# Designing a minibinder for a B12-binding N-terminal domain-containing protein

The target is a B12-binding N-terminal domain-containing protein from an Elusimicrobiota bacterium.

Target sequence: MSDKFNLSQLTQEIISSQLKGSPDAPSMAAEIAKKTIVAGVRGTQTSGQIPQETVEQICLGAMKGLLLLEKDLPKAAVHILNRMAEASSELHMDPEEMMTWAMRGISRITPLVSTDIRWNIQRAIEDQYMGAGEVFARLCGEISS

Starting binder: SDAFLDATLKVLVKQFKDFLAESPDASEEEKKEILKKPMNFYRQASGSSDEETEKIISKKLAQ

All structures and binding effects here come from computation, not experiment.

## Leucine in place of Phe4, valine in place of Leu12, methionine in place of Phe19

How do these replacements in the binder's first helix fare? The design is expected to be a weaker binder than the start, which is kept.

Phe4 lies against the target's Ile32 and Lys35, but leucine reaches only Ile32. Valine loses Leu12's contact with target Phe5 and just grazes Leu10. Met19 gains target Lys4, yet the smaller side chains probably leave hydrophobic surface uncovered.

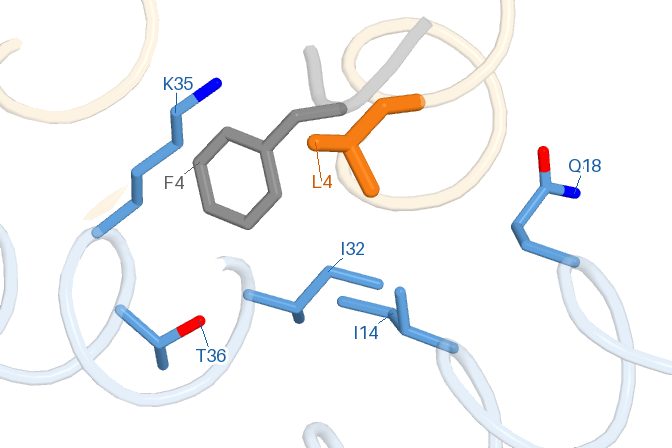
Leucine in place of Phe4 near target Ile32 and Lys35, with the old side chain gray, the new one orange and target residues blue. Only one of the repeated predictions is pictured each time, with dashes for its possible hydrogen bonds; the text goes by what most predictions agree on, which may be fewer bonds.

## Leucine in place of Ala7, proline in place of Lys37, leucine in place of Pro38

What happens when the first and second helices both change? The design is far less likely to bind, by the model, and is dropped.

The binder's Leu7 adds target Ile14 and Ser17 to alanine's contact with Gln18, and positions 37 and 38 still touch target Phe5. Binder Lys14 loses its salt bridge to target Glu13. Moving the proline may also strain the second helix.

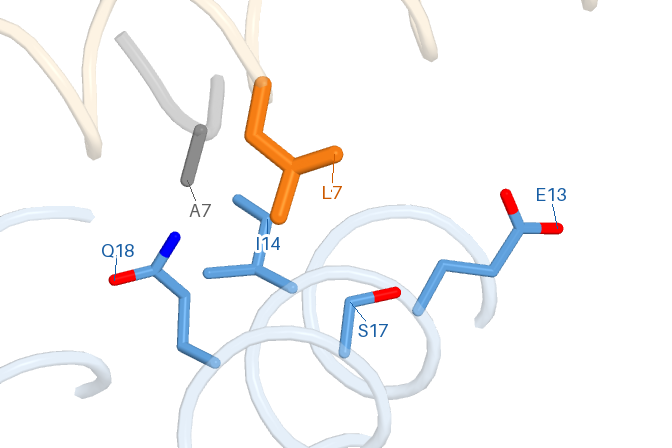
Leucine in place of Ala7, beside target Ile14, Ser17 and Gln18.

## Tyrosine in place of Phe4, tyrosine in place of Asn40, tryptophan in place of Phe41

Do larger aromatic side chains suit the interface? A much weaker binder is expected, so the start stands.

The model cannot place this design reliably. In the starting binder, Asn40 hydrogen-bonds to target Thr46 and the Gly43 backbone, while Phe41 nestles among target Phe5, Leu7, Leu10, Thr36, Ala39 and Gly40. Tryptophan may overfill that pocket, though no replacement is tested alone.

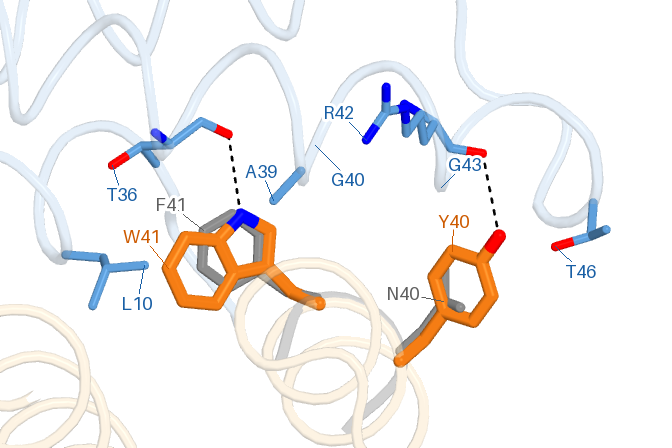
Tryptophan in place of Phe41 and tyrosine in place of Asn40, near target Leu10, Ala39 and Thr46.

## Valine in place of Ala7, methionine in place of Phe41, isoleucine in place of Arg43

How does this nonpolar set compare? By the model, binding is far less likely, and the start is retained.

No trustworthy pose emerges. The binder's Ala7 touches only target Gln18 and its Arg43 merely brushes Thr46, so Phe41 has the most to lose. Flexible methionine may be a poor substitute for a flat ring.

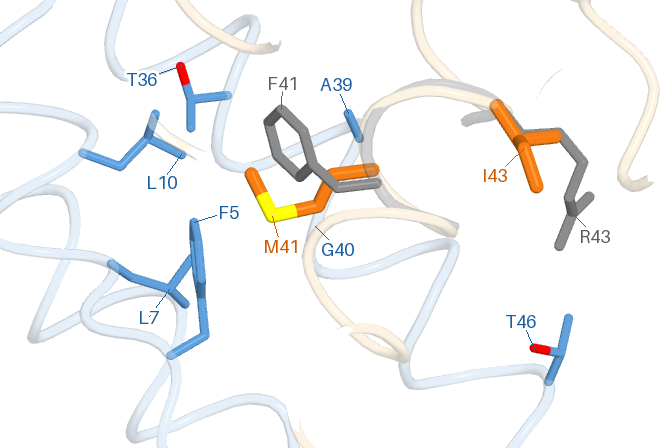
Methionine in place of Phe41 and isoleucine in place of Arg43, near target Phe5, Leu10 and Thr46.

## Glutamate in place of Val11, serine in place of Lys14, arginine in place of Asn40

What does rearranging the binder's charges do? The design is about as likely to bind, by the model, and is not adopted.

Binder Glu11 keeps target Leu10, loses Ile14 and sits near the like charge of Glu13. Ser14 gives up the salt bridge to that glutamate, while Arg40 preserves asparagine's hydrogen bonds. A new hydrogen bond from binder Gln15 to the target's Asn6 backbone may offset the losses.

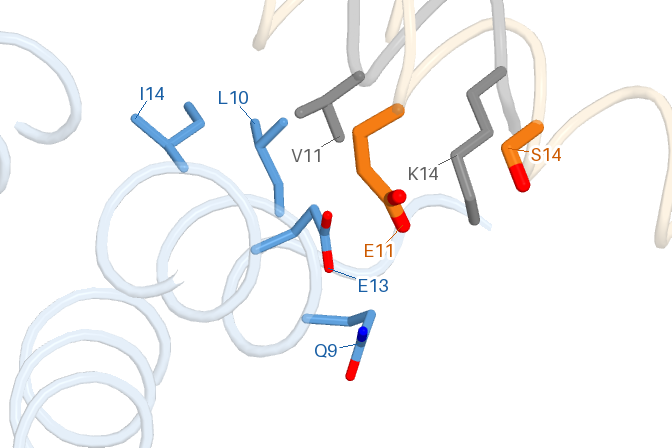
Glutamate in place of Val11 and serine in place of Lys14, near target Leu10 and Glu13.

## Aspartate in place of Glu33, isoleucine in place of Leu61

Do conservative replacements in the second and third helices matter? This design is expected to be a stronger binder and becomes the best design so far.

Neither position holds a lasting contact with the target, before or after. Binder Ile34 now meets target Lys4, but it also does so in designs that bring no gain, so the contacts leave this result unexplained.

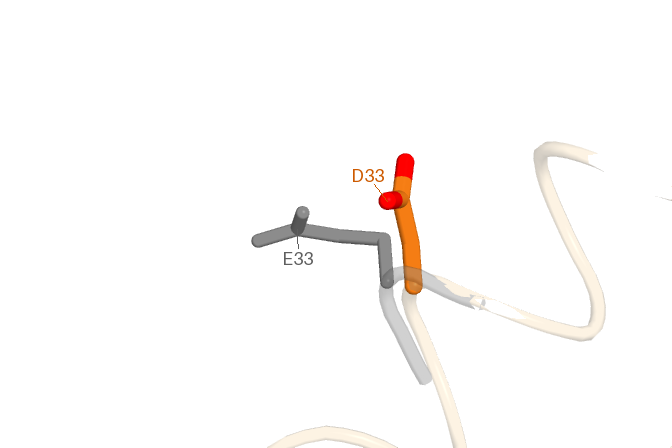
Aspartate in place of Glu33, with no target residue close enough to show.

## Tyrosine in place of Phe4, leucine in place of Ala7, alanine in place of Thr8

What comes of reshaping the start of the first helix? The model makes binding more likely, and all three replacements carry forward.

Binder Tyr4 keeps target Ile32 and Lys35, adds Ile14 and hydrogen-bonds to Thr36, plausibly through its new hydroxyl. Binder Leu7 spreads across target Ile14, Ser17 and Gln18, while Ala8 makes only glancing contact. Binder Gln15 gains hydrogen bonds to target Gln9 and the Asn6 backbone. The earlier setbacks involving tyrosine and leucine here therefore probably arose from their companion replacements.

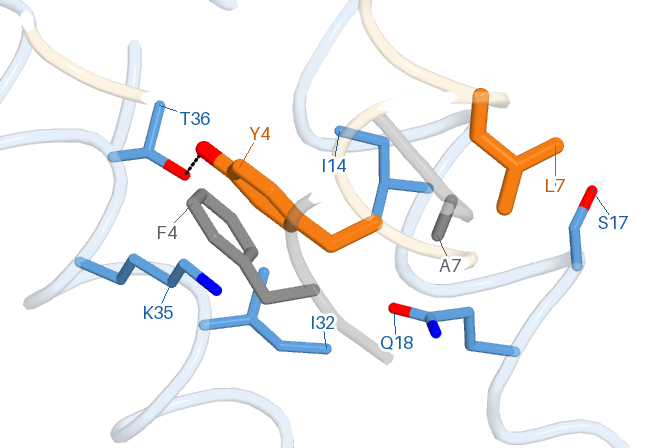
Tyrosine in place of Phe4 and leucine in place of Ala7, near target Ile14, Gln18 and Thr36.

## Methionine in place of Pro38, glutamate in place of Gln44

How does the second helix take this pair? Expected binding is essentially unchanged, and the best design so far stays.

Binder Met38 rests on target Phe5 as proline does. Glu44 keeps glutamine's contacts with target Ala39 and Arg42, but forms no salt bridge despite the opposite charges.

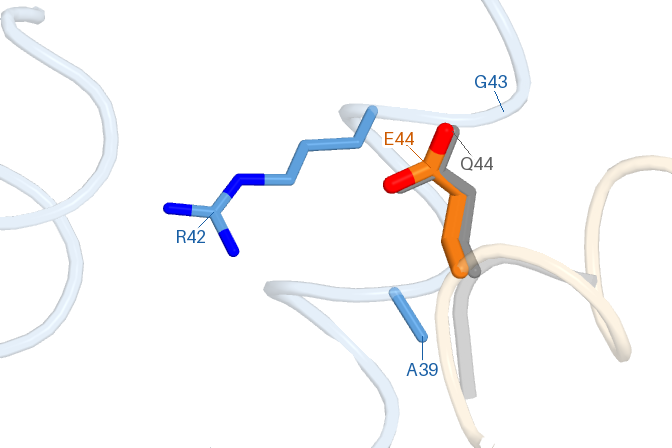
Glutamate in place of Gln44, beside target Ala39, Arg42 and Gly43.

## Serine in place of Val11, isoleucine in place of Leu12, lysine in place of Arg43

What follows from changing the middle of the first helix along with position 43? The design is expected to bind about equally well and is set aside.

Binder Ser11 keeps target Leu10 and hydrogen-bonds to Glu13. Ile12 settles against target Phe5, which leucine now only skims. Lys43 loses arginine's faint contact, and binder Gln15 loses its hydrogen bond to target Gln9. These shifts may cancel.

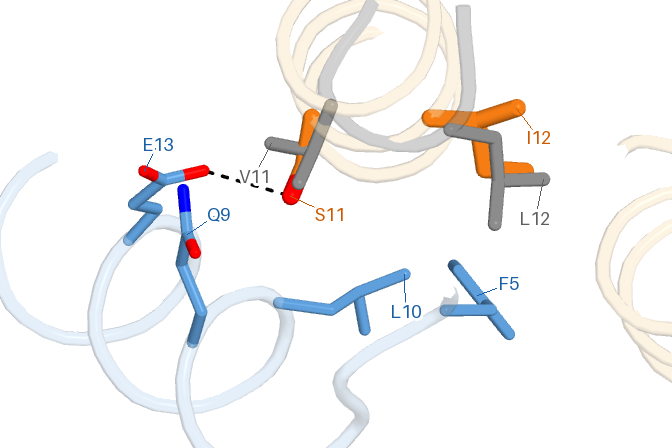
Serine in place of Val11 and isoleucine in place of Leu12, near target Phe5, Leu10 and Glu13.

## Glutamine in place of Glu22, arginine in place of Lys37, glutamate in place of Phe41

How does this polar trio fare? It is expected to make a far weaker binder and is discarded.

The model finds no dependable arrangement. Beforehand, binder Glu22 and Lys37 form salt bridges with target Lys4 and Asp3, respectively. Glutamine removes the charge needed for the first, but the greater cost is probably putting glutamate in Phe41's largely nonpolar pocket.

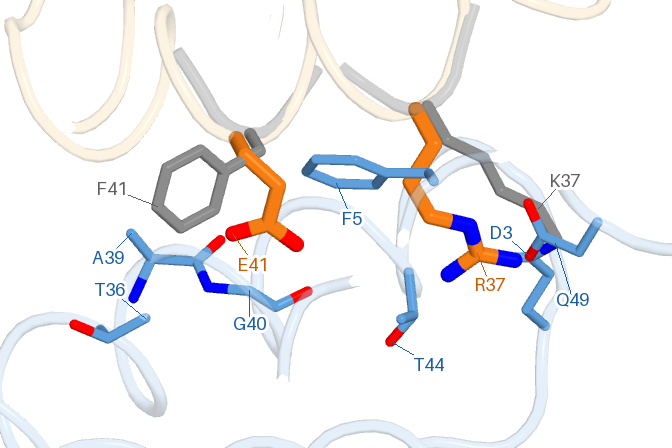
Glutamate in place of Phe41 and arginine in place of Lys37, laid onto the earlier pose near target Asp3, Phe5 and Ala39.

## Arginine in place of Leu7, aspartate in place of Val11

What do opposite charges on the first helix bring? Binding becomes much less likely, by the model, and neither replacement is kept.

The binder's position is uncertain. Arginine replaces a nonpolar contact with target Ile14, and aspartate could repel target Glu13. Since glutamate and serine at binder position 11 are tolerated in other designs, arginine is the likelier cause.

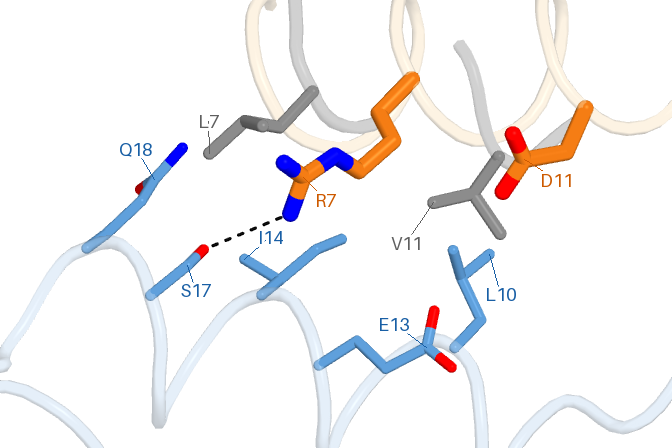
Arginine in place of Leu7 and aspartate in place of Val11, near target Glu13 and Ile14.

## Valine in place of Leu7, isoleucine in place of Leu12, glutamate in place of Gln44

How do these previously tried side chains work together? The result is expected to be a stronger binder, and it is the new best design so far.

Binder Val7 keeps target Ile14 and trades Ser17 and Gln18 for Glu13. Ile12 firms up the contact with target Phe5, and Glu44 stays against Ala39 and Arg42. The latter two replacements also appear in neutral designs, so a snugger valine may be responsible, or the combination may be.

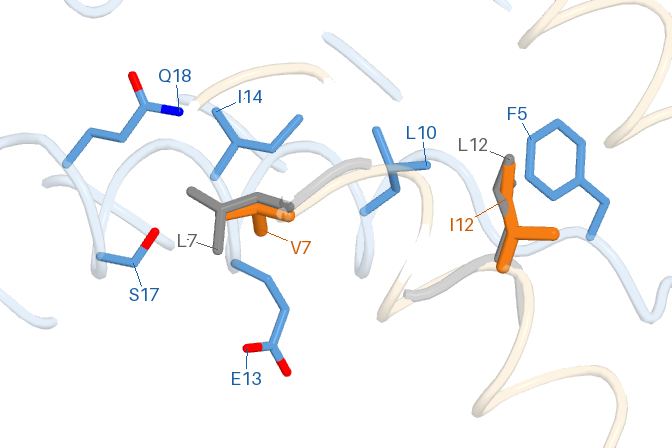
Valine in place of Leu7 and isoleucine in place of Leu12, near target Phe5, Glu13 and Ile14.

## Valine in place of Ile34, arginine in place of Phe41

What about a shorter side chain and a positive charge on the second helix? By the model, this design is far less likely to bind, so it goes no further.

No reliable pose is found. Valine shortens the binder's reach toward target Lys4, and arginine brings charge to Phe41's pocket. Every design lacking that phenylalanine loses its pose, suggesting that the ring is an anchor.

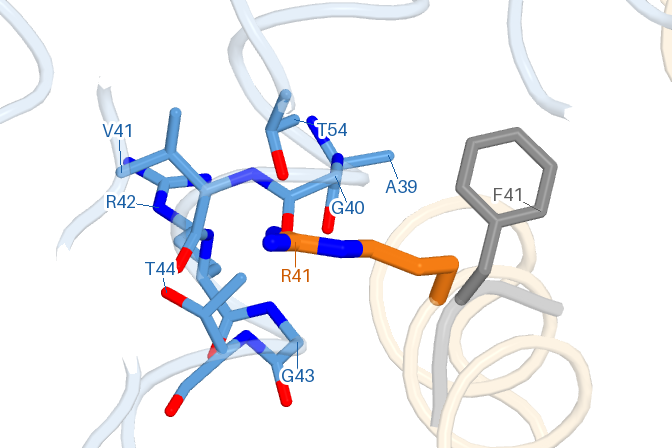
Arginine in place of Phe41, laid onto the earlier pose near target Ala39, Gly40 and Gly43.

## Asparagine in place of Val7, lysine in place of Gln15, isoleucine in place of Pro38

Where does this mix across two helices lead? A considerably weaker binder is expected, and the best design so far holds.

Binder Asn7 only brushes target Ile14, Ser17 and Gln18. Lys15 gains a salt bridge with target Glu13 but forfeits glutamine's hydrogen bonds to Asn6 and Gln9. Ile38 keeps target Phe5, while binder Phe41 loses target Leu7. The salt bridge apparently cannot repay these losses.

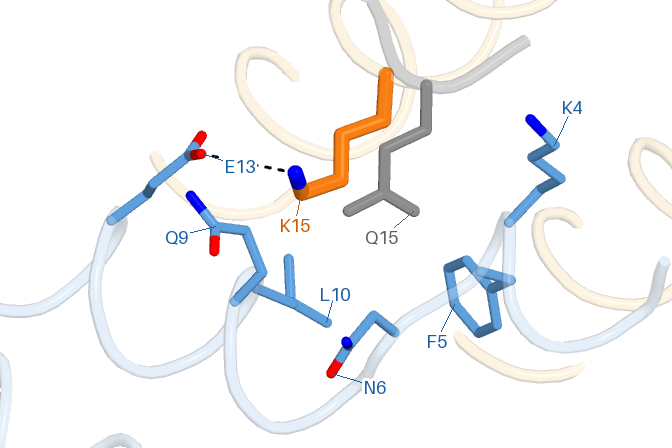
Lysine in place of Gln15, near target Asn6, Gln9 and Glu13.

## Aspartate in place of Gln15, methionine in place of Lys37, isoleucine in place of Glu44

What happens with an acid on the first helix and a more nonpolar second helix? The design is much less likely to bind, by the model, and is left behind.

Binder Asp15 lets go of the target altogether. Met37 keeps target Phe5 and swaps Gln49 for Thr44 and Ser47, while Ile44 retains Ala39 and Arg42. Losing Gln15's hydrogen bonds is again a plausible cause.

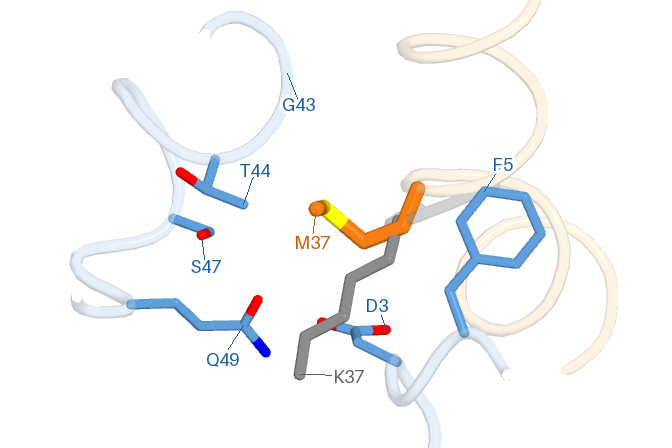
Methionine in place of Lys37, near target Phe5, Thr44, Ser47 and Gln49.

## Tyrosine in place of Ile12, lysine in place of Arg43

How does a ring at position 12 fare alongside this swap of basic residues? The design is expected to be a far weaker binder and is not kept.

Binder Tyr12 adds target Leu10 to its contact with Phe5, but other contacts slip. Binder Tyr4 loses target Ile32, Gln15 loses its hydrogen bond to Gln9, and Phe41 loses target Leu7. Lys43 makes no steady contact and is tolerated in an earlier design, so the bulky ring may be wedging the interface apart.

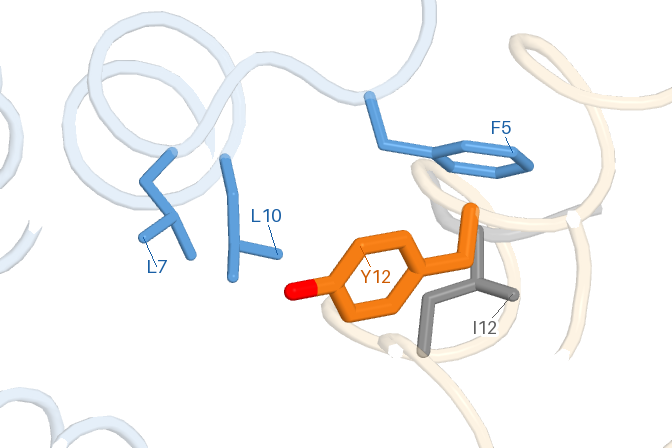
Tyrosine in place of Ile12, near target Phe5, Leu7 and Leu10.

## What this target wants from a binder

The best design overall carries Tyr4, Val7, Ala8, Ile12, Asp33, Glu44 and Ile61. It is expected to be a much stronger binder than the start, with a confidently modelled interface.

Final binder: SDAYLDVALKVIVKQFKDFLAESPDASEEEKKDILKKPMNFYREASGSSDEETEKIISKKIAQ

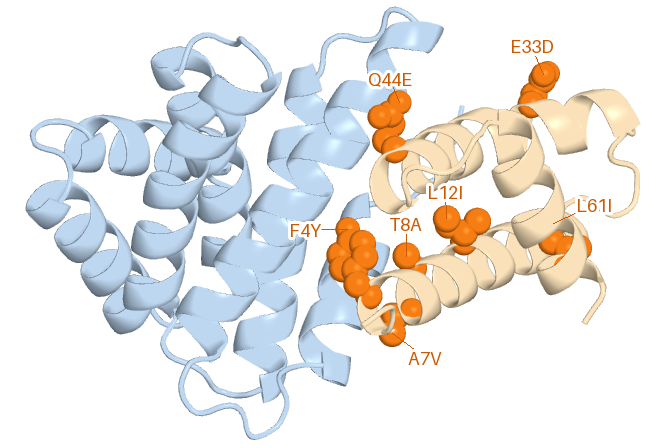
The final complex, with the target pale blue, the binder pale orange and side chains that differ from the start as orange spheres.

The predictions favor phenylalanine at binder position 41, in the pocket lined by target Phe5, Leu7, Leu10, Thr36, Ala39 and Gly40. They also favor tyrosine at 4 to reach target Ile32 and Thr36, a modest nonpolar residue at 7 against Ile14, isoleucine at 12 against Phe5, and glutamine at 15 for hydrogen bonds to Asn6 and Gln9. Binder positions 11, 38, 40 and 44 also touch the target but appear to allow some variety.

The predictions disfavor replacing the binder's Phe41, putting charge at 15, arginine or asparagine at 7, proline at 37, or a bulky ring at 12. Because replacements always come in groups, each of these preferences is an inference.